Stepwise mutation of a minibinder against cytochrome c6

The target was cytochrome c6 from Leptolyngbya boryana.

Target sequence: ADAAAGGKVFNANCAACHASGGGQINGAKTLKKNALTANGKDTVEAIVAQVTNGKGAMPAFKGRLSDDQIQSVALYVLDKAEKGW

Starting binder sequence: SLSEKDLKEFLKLADNFEKKFKKKFPDIYNEVKSDKEAYVAFLMNMYHALFYMFVKEKGLSSSLFRRFSRKLRKSHKKAKSREDIVNLLKQV

Computed backbone of the complex, before any changes:
């Protein structure tokens, strides 16, 4: 798993809602660093769990993405959040 | 069940969202659109999130969203087009 591979996974699977780290459907649910920290989603493990299981408007990706793809997109999100999208 | 009026309204909202997304993020949209599998995934995720919000904002039964979400989960390998996804909505 690596963050570079995660970008393609992100664009296909997350960007409808989270392009540029935003909340395109729900403006309160962004992937900016401060939002990740405030929601307890600022670790690889926490992001992997949410992508796997989903929450509300966010679909569960278990069975849709491989464990490697889920880990790669989690690394991508953290890297982009650290850099400010 | 989801009325024809609400279905039509939702589909218009989804089309408008996609057009706005294309304008705002053309590079991402073009990348996704050029790969059929990626585009179907994009649509599934967009419809899932938009329908969640639509059901809440219209005050519709949350069971409509739960049924749609379940149908998408069961169909993620089989759905090949926008029409396949829309047909799942017609069944909730």
């Amino acid at each position: 798993a690596d963050a570079a591979a995660g970008g393609k996974v992100f664009n296909a699977n997350c960007a409808a809602c989270h392009a540029s780290g935003g909340g395109q459907i729900n403006g309160a649910k962004t992937l900016k660093k401060n939002a990740l920290t405030a929601n307890g989603k600022d670790t690889v493990e926490a992001i992997v769990a949410q992508v796997t299981n989903g929450k509300g408007a966010m679909p569960a990706f278990k069975g849709r993405l491989s464990d490697d793809q889920i880990q790669s997109v989690a690394l991508y999100v953290l890297d982009k959040a650290e850099k400010g999208w | 069940s989801l009325s024809e009026k609400d279905l039509k309204e939702f589909l218009k909202l989804a089309d408008n969202f996609e057009k706005k997304f294309k304008k705002k993020f053309p590079d991402i949209y073009n990348e996704v659109k050029s790969d059929k599998e990626a585009y179907v995934a994009f649509l599934m995720n967009m419809y899932h999130a938009l329908f969640y919000m639509f059901v809440k904002e219209k005050g519709l039964s949350s069971s409509l969203f739960r049924r749609f979400s379940r149908k998408l989960r069961k169909s993620h390998k089989k759905a090949k087009s926008r029409e396949d996804i829309v047909n799942l909505l017609k069944q909730v």

All structures and outcomes described here were predicted computationally, and none was tested experimentally.

1. The mutations Glu31→Lys, Tyr52→Asp and Arg73→Asn left the modelled interface about as good as that of the starting design, which remained the parent (the best design so far). Lys31 lost the hydrogen bond that glutamate had made to target Asn11, Asp52 kept contact with target Ala57 but not Gly56, and Asn73 only grazed target Arg64. New packing elsewhere, including binder Phe25 against target Ser20, may have offset the losses.

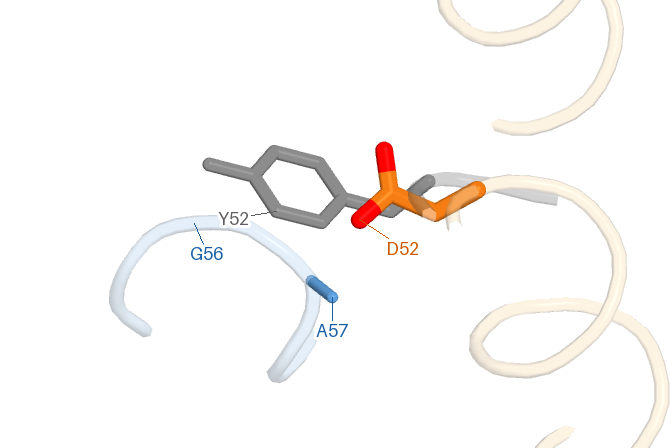
Tyr52→Asp beside target Gly56 and Ala57, with the old side chain in gray, the new one in orange and target residues in blue. Dashes in these pictures mark polar contacts in a single prediction; the text goes by what most predictions agree on, which may be fewer bonds.

2. Ala41→Tyr, in binder helix 3, was predicted to destabilize the complex and was discarded. Alanine had lightly touched target Ala12, Asn13 and Arg64, and the much larger tyrosine found no new partner. Along the same helix, His48 and Ala49 lost packing against target Ala57 and Ile25, respectively, suggesting that the ring disturbed how the helix sat.

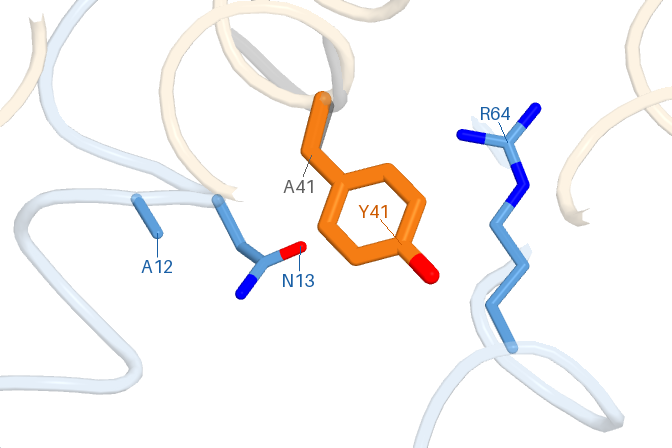
Ala41→Tyr with target Ala12, Asn13 and Arg64.

3. With Phe21→Met in helix 1, the design was about as likely to bind, by the model, and the parent stood. The ring had covered target Ala15, Ala16 and Ala19, whereas methionine lay against Ala16 and Gln24. A flexible nonpolar side chain apparently served this alanine-rich patch comparably well.

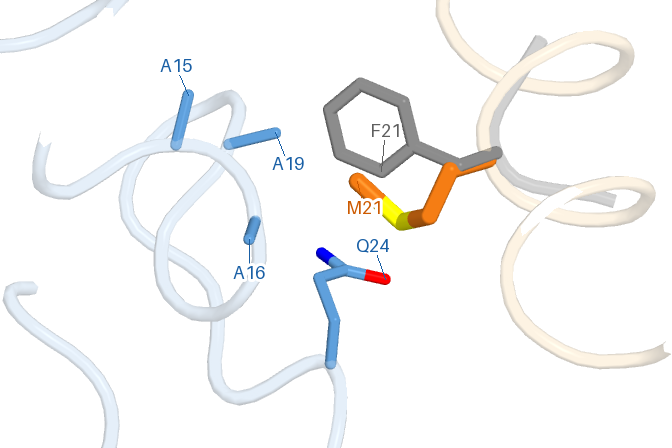
Phe21→Met with target Ala15, Ala16, Ala19 and Gln24.

4. Phe42→Leu, Met53→Lys and His76→Asp made no appreciable difference to predicted stability and were not kept. Leu42 met target Ala16 more loosely than phenylalanine had, while Lys53 hydrogen-bonded to the backbone of target Ile25. Asp76 exchanged a hydrogen bond to the backbone of target Gly63 for a salt bridge with Arg64. These polar gains may have balanced the poorer packing.

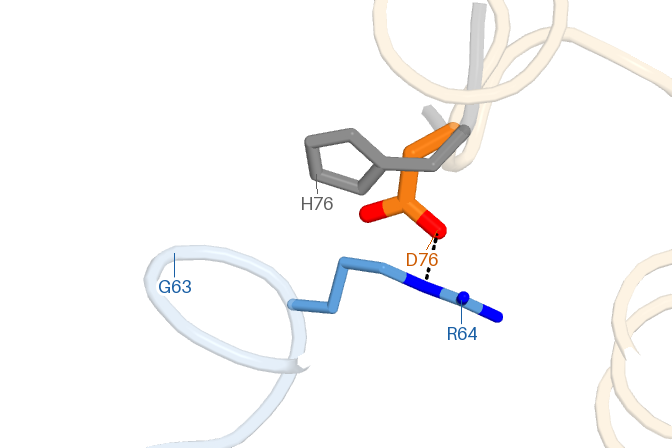
His76→Asp with target Gly63 and Arg64.

5. Phe42→Trp improved the modelled interface, and this design became the parent. Tryptophan preserved the contact with target Ala16, its backbone gained a hydrogen bond to the backbone of target Ala12, and binder Asn45 settled against target Asn13. Since the new bond did not involve the indole ring, the larger side chain probably helped indirectly, by adjusting the fit of helix 3.

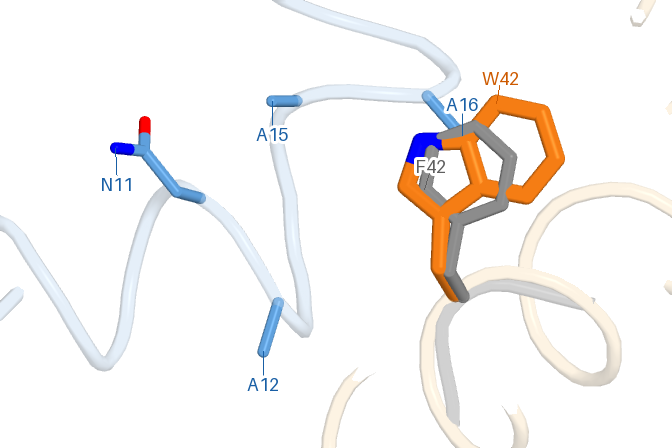
Phe42→Trp with target Asn11, Ala12, Ala15 and Ala16.

6. Ala38→Asp, Met53→Phe and Ser69→Glu were together predicted to stabilize the complex, and all were carried forward. Where alanine had only brushed target Ala12, Asp38 rested against it and formed a salt bridge with target Lys8, which binder Asp35 now also engaged. Phe53 turned methionine's glancing contacts into packing against target Ile25, Asn26 and Ala57, and binder His48 gained a hydrogen bond to the backbone of target Gly56. Glu69 had no consistent partner. Charge pairing and aromatic packing were both plausible causes, but this step could not separate them.

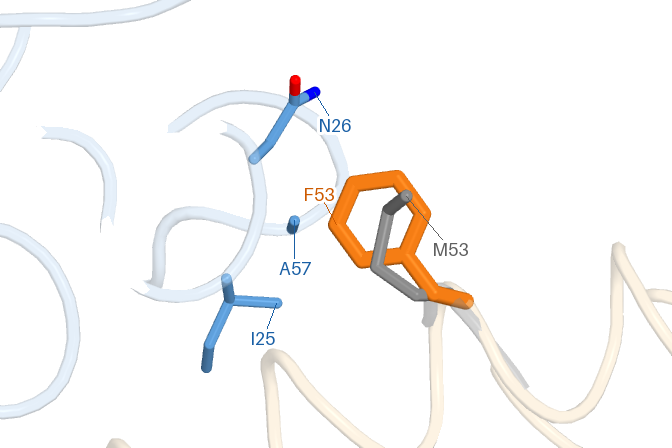
Met53→Phe with target Ile25, Asn26 and Ala57.

7. Leu13→Met, Lys20→Asn, Val40→Ile and Ser62→Lys left predicted binding essentially unchanged, so the parent was retained. None of these positions held a persistent contact with the target before or after mutation. A hydrogen bond appeared between binder Glu57 and target Asn26 without evident benefit.

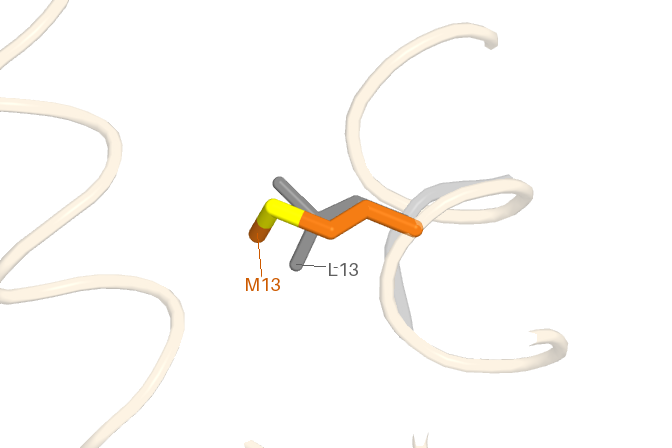
Leu13→Met, with no target residue near enough to be drawn.

8. After Leu13→Met, Glu37→Lys, Ala41→Asn and Phe53→Ser, the modelled interface deteriorated, and the mutations were dropped. Ser53 reduced the ring's packing to a faint contact with target Ile25, while Asn41 kept alanine's marginal contacts. Binder residues 13 and 37 stayed clear of the target, yet Asp35 and Asp38 lost their salt bridges to target Lys8, possibly because a positive charge at 37 made the acidic patch less attractive to lysine.

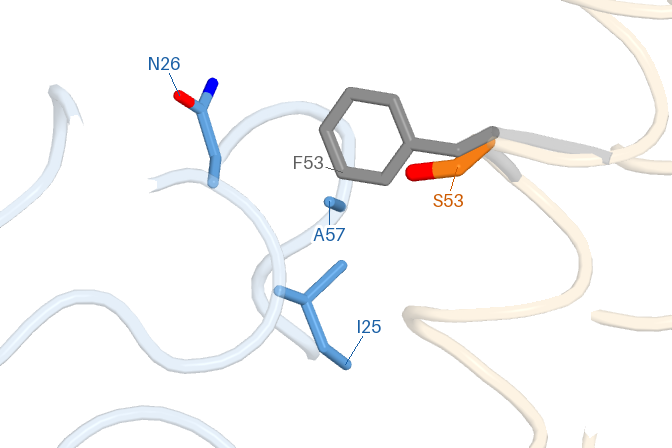
Phe53→Ser with target Ile25, Asn26 and Ala57.

9. The variant carrying Tyr52→Asp, Phe53→Tyr, Ser63→Lys and His76→Asn was less likely to bind, by the model, and was set aside. Asp52 lost contact with target Gly56, and Tyr53 retained target Asn26 but not Ile25 or Ala57. Binder His48 also loosened its hold on target Gly56 and Ala57. Lys63 made no lasting contact, and a hydrogen bond from Asn76 to the backbone of target Gly63 apparently could not compensate for the poorer fit against these loops.

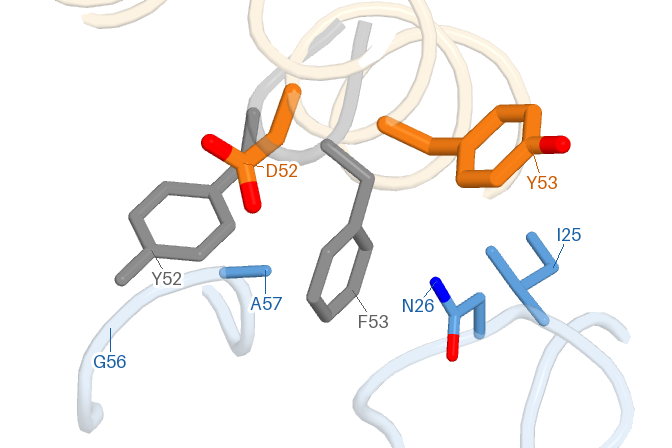
Phe53→Tyr and Tyr52→Asp with target Ile25, Asn26, Gly56 and Ala57.

10. Ala41→His, His48→Val and Ala49→Leu were predicted to destabilize the complex severely and were rejected. Valine, having no polar side-chain atoms, lost histidine's hydrogen bonds to the backbone of target Gly56 and Ala57 and touched only Pro59. Leu49 reached target Cys17 and Ile25 in place of Ala57, while binder Phe17 lost its packing against target Gln24 and Ile25. His41 made only slight contact. Lost hydrogen bonds and added bulk at the former alanines could both have contributed.

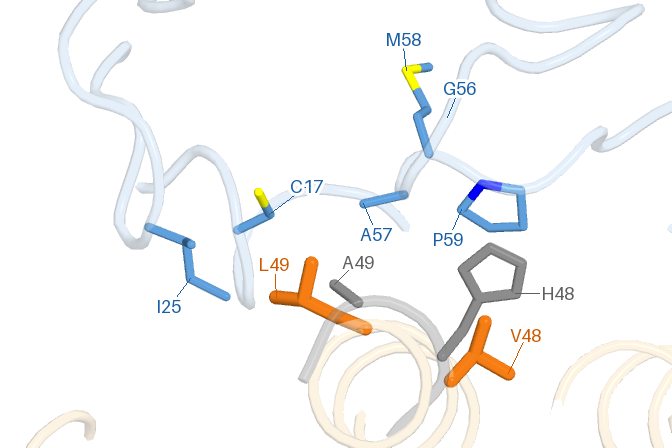
His48→Val and Ala49→Leu with target Cys17, Ile25 and Gly56 to Pro59.

11. Tyr29→Phe, Lys80→Arg and Leu88→Ile had little effect on the modelled interface, and the parent stayed in place. All were conservative changes at positions without stable target contacts. Binder His48 lost its hydrogen bond to target Gly56, suggesting that this particular bond was dispensable.

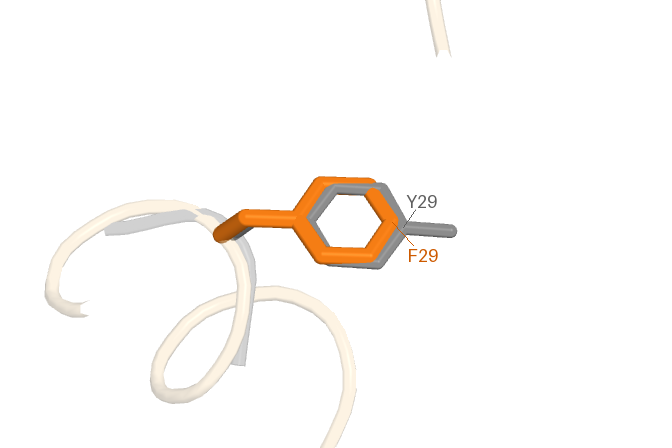
Tyr29→Phe, with no target residue close enough to show.

12. With Lys8→Glu, Met44→Ile, Phe53→Ser and Glu83→Asp in the binder, predicted stability stayed about level, and nothing was adopted. Ser53 gave up the ring's packing but here hydrogen-bonded to the backbone of target Asn26, a residue that binder Glu57 also engaged. Ile44, like methionine, skimmed target Arg64, and binder residues 8 and 83 lay outside the interface. Polar contacts may therefore have substituted for the ring, and serine alone seemed unlikely to explain step 8.

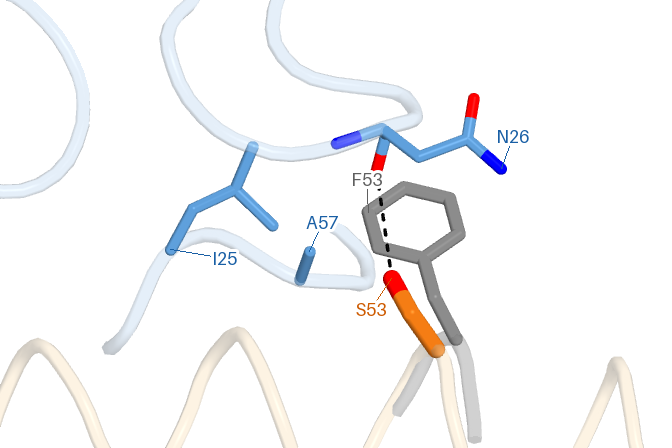
Phe53→Ser alongside target Ile25, Asn26 and Ala57.

13. Phe21→Ile, Asp38→Ile, Trp42→Phe and His48→Tyr made the design far less likely to bind, by the model, and were not retained. Ile21 left the target's alanine patch for Gln24. Ile38 still met target Ala12, but the salt bridges from binder positions 35 and 38 to target Lys8 disappeared. Phe42 lacked the backbone hydrogen bond to target Ala12, and Tyr48 lay along target Ala57, Met58 and Pro59 without histidine's hydrogen bonds. Nonpolar contact seemingly could not replace these polar anchors.

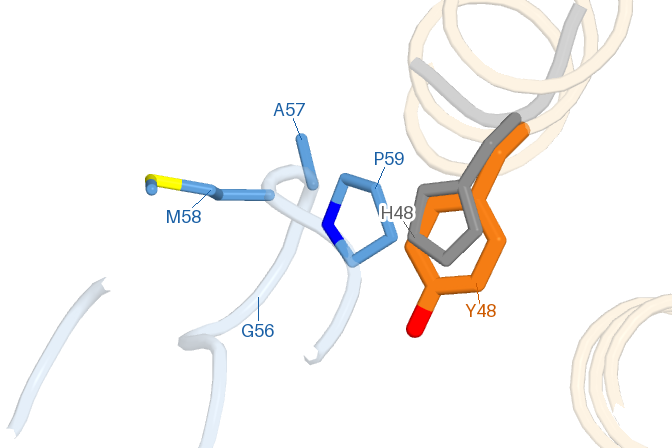
His48→Tyr with target Gly56, Ala57, Met58 and Pro59.

14. On introducing Ile28→Tyr, Asp38→Leu and Phe53→Ile, the modelled interface deteriorated sharply, and the parent was kept. Tyr28 added a hydrogen bond to the backbone of target Asn11 and contact with Ala15, but binder Glu31 and Val32 lost their interactions with that asparagine. Ile53 reached only target Ile25. As in step 13, a nonpolar residue at 38 preserved contact with target Ala12 while the salt bridges to Lys8 vanished, again implicating the charge pairing.

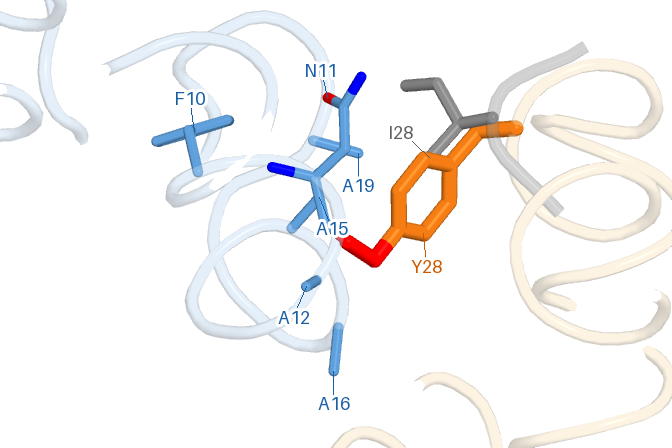
Ile28→Tyr with target Phe10, Asn11, Ala12, Ala15, Ala16 and Ala19.

15. Phe21→Trp, Phe25→Trp, Asn45→Phe and Tyr52→Ile were predicted to destabilize the complex greatly and were discarded. The binder could not be placed reliably on the target, so no new contacts could explain the result. In the parent, Asn45 had hydrogen-bonded to target Arg64 and the backbone of Asn13, which a phenylalanine side chain cannot do. Larger rings near target Ala19, or removal of the tyrosine beside target Gly56 and Ala57, might also have been responsible.

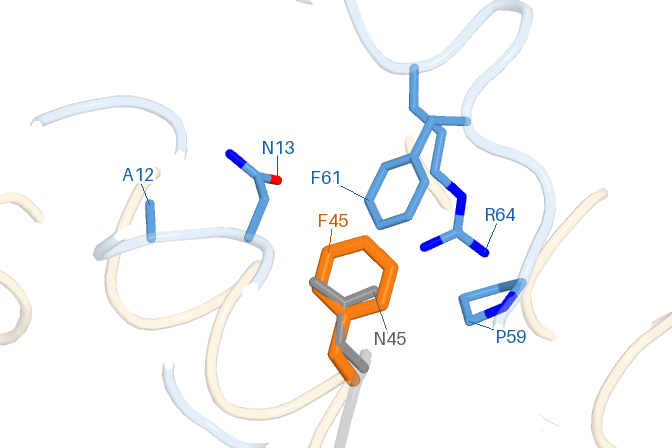
Asn45→Phe with target Ala12, Asn13, Pro59, Phe61 and Arg64.

16. Lys20→Asn, Tyr29→Phe, Ala41→Asn and Phe53→Asp lowered the modelled likelihood of binding and were not carried forward. Asp53 replaced aromatic packing with hydrogen bonds to the backbone of target Asn26 and Gly27. Asn41 kept the same light contacts as alanine, and binder residues 20 and 29 had no regular partners. Placing a charge near nonpolar target Ile25 may have been costly, although enlargement of residue 41 was also suspect.

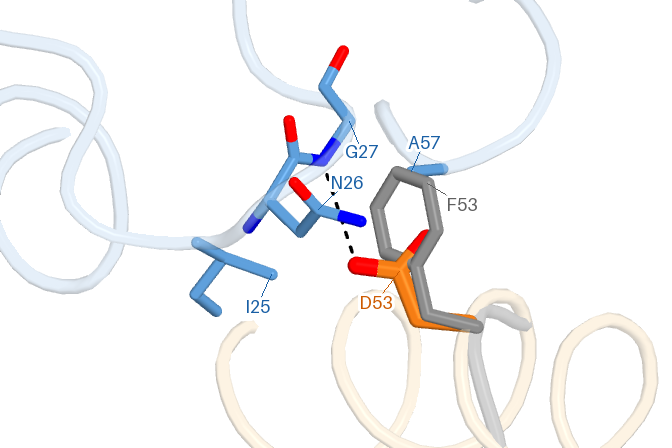
Phe53→Asp with target Ile25, Asn26, Gly27 and Ala57.

17. Arg82→Lys was predicted to be roughly neutral, leaving the parent as it was. The mutation conserved the charge at a helix 5 position outside the interface. Binder Asn45 traded packing against target Asn13 for Pro59, with no apparent consequence.

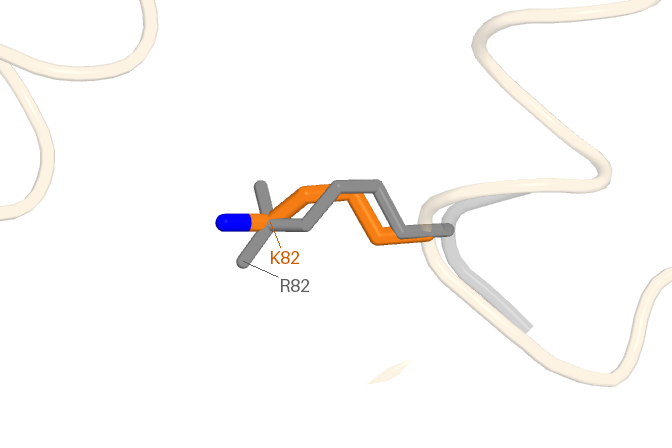
Arg82→Lys, with no target residue within drawing distance.

18. Asp27→Glu, Tyr29→Phe, Ser62→Lys and Ala79→Leu slightly improved the modelled interface and were adopted. None of these residues consistently touched the target in either form, so the contacts did not explain the small gain.

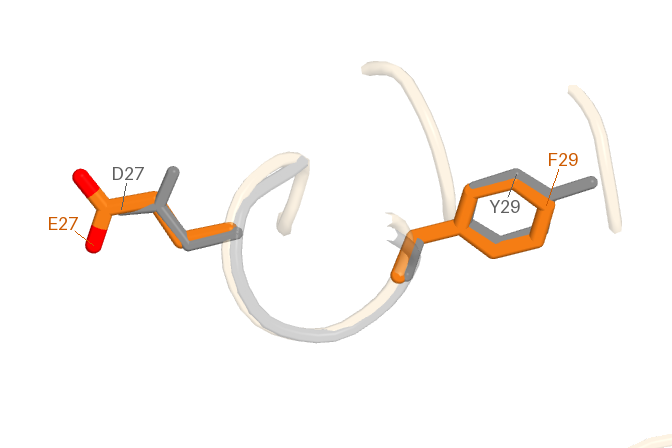
Asp27→Glu and Tyr29→Phe, with no target residue near enough to appear.

The design from step 18 was the best overall, combining the mutations of that step with Phe42→Trp, Ala38→Asp, Met53→Phe and Ser69→Glu. By the model it was far more likely to bind than the starting design, although its interface was predicted with only moderate confidence.

Final binder sequence: SLSEKDLKEFLKLADNFEKKFKKKFPEIFNEVKSDKEDYVAWLMNMYHALFYFFVKEKGLSKSLFRRFERKLRKSHKKLKSREDIVNLLKQV

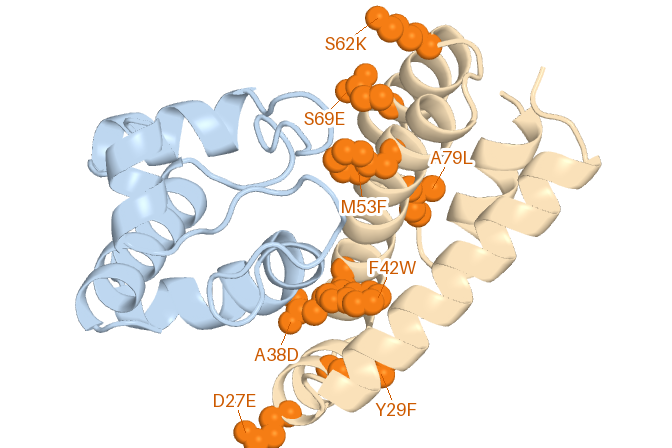
The whole final complex, with the target in pale blue, the binder in pale orange and side chains that differ from the start as orange spheres.

The predictions favored an interface carried mainly by binder helix 3. Tryptophan at 42, beside target Ala12 and Ala16, was the only improvement isolated by a single mutation. Acidic residues at binder positions 35 and 38 complemented target Lys8, and every variant that lost those salt bridges fared worse. Hydrogen-bonding side chains appeared preferable at 45, where asparagine engaged target Asn13 and Arg64, and at 48, where histidine met the target backbone around Gly56 and Ala57. Phenylalanine at 53 suited the surface formed by target Ile25, Asn26 and Ala57, although serine was tolerated in one combination. Apart from tryptophan, these preferences were inferred from mutations made in groups.

Around this core, the favored design kept nonpolar Phe17, Phe21, Phe25 and Leu50 over the target's alanine patch, Gln24 and Ile25, with methionine an acceptable alternative at 21. The predictions also favored a small residue at binder position 41, since tyrosine alone was harmful and asparagine or histidine appeared only in poorer designs. They disfavored combinations that put hydrophobic or large aromatic side chains in place of the binder's polar Asp38, Asn45 or His48, even where new packing was gained.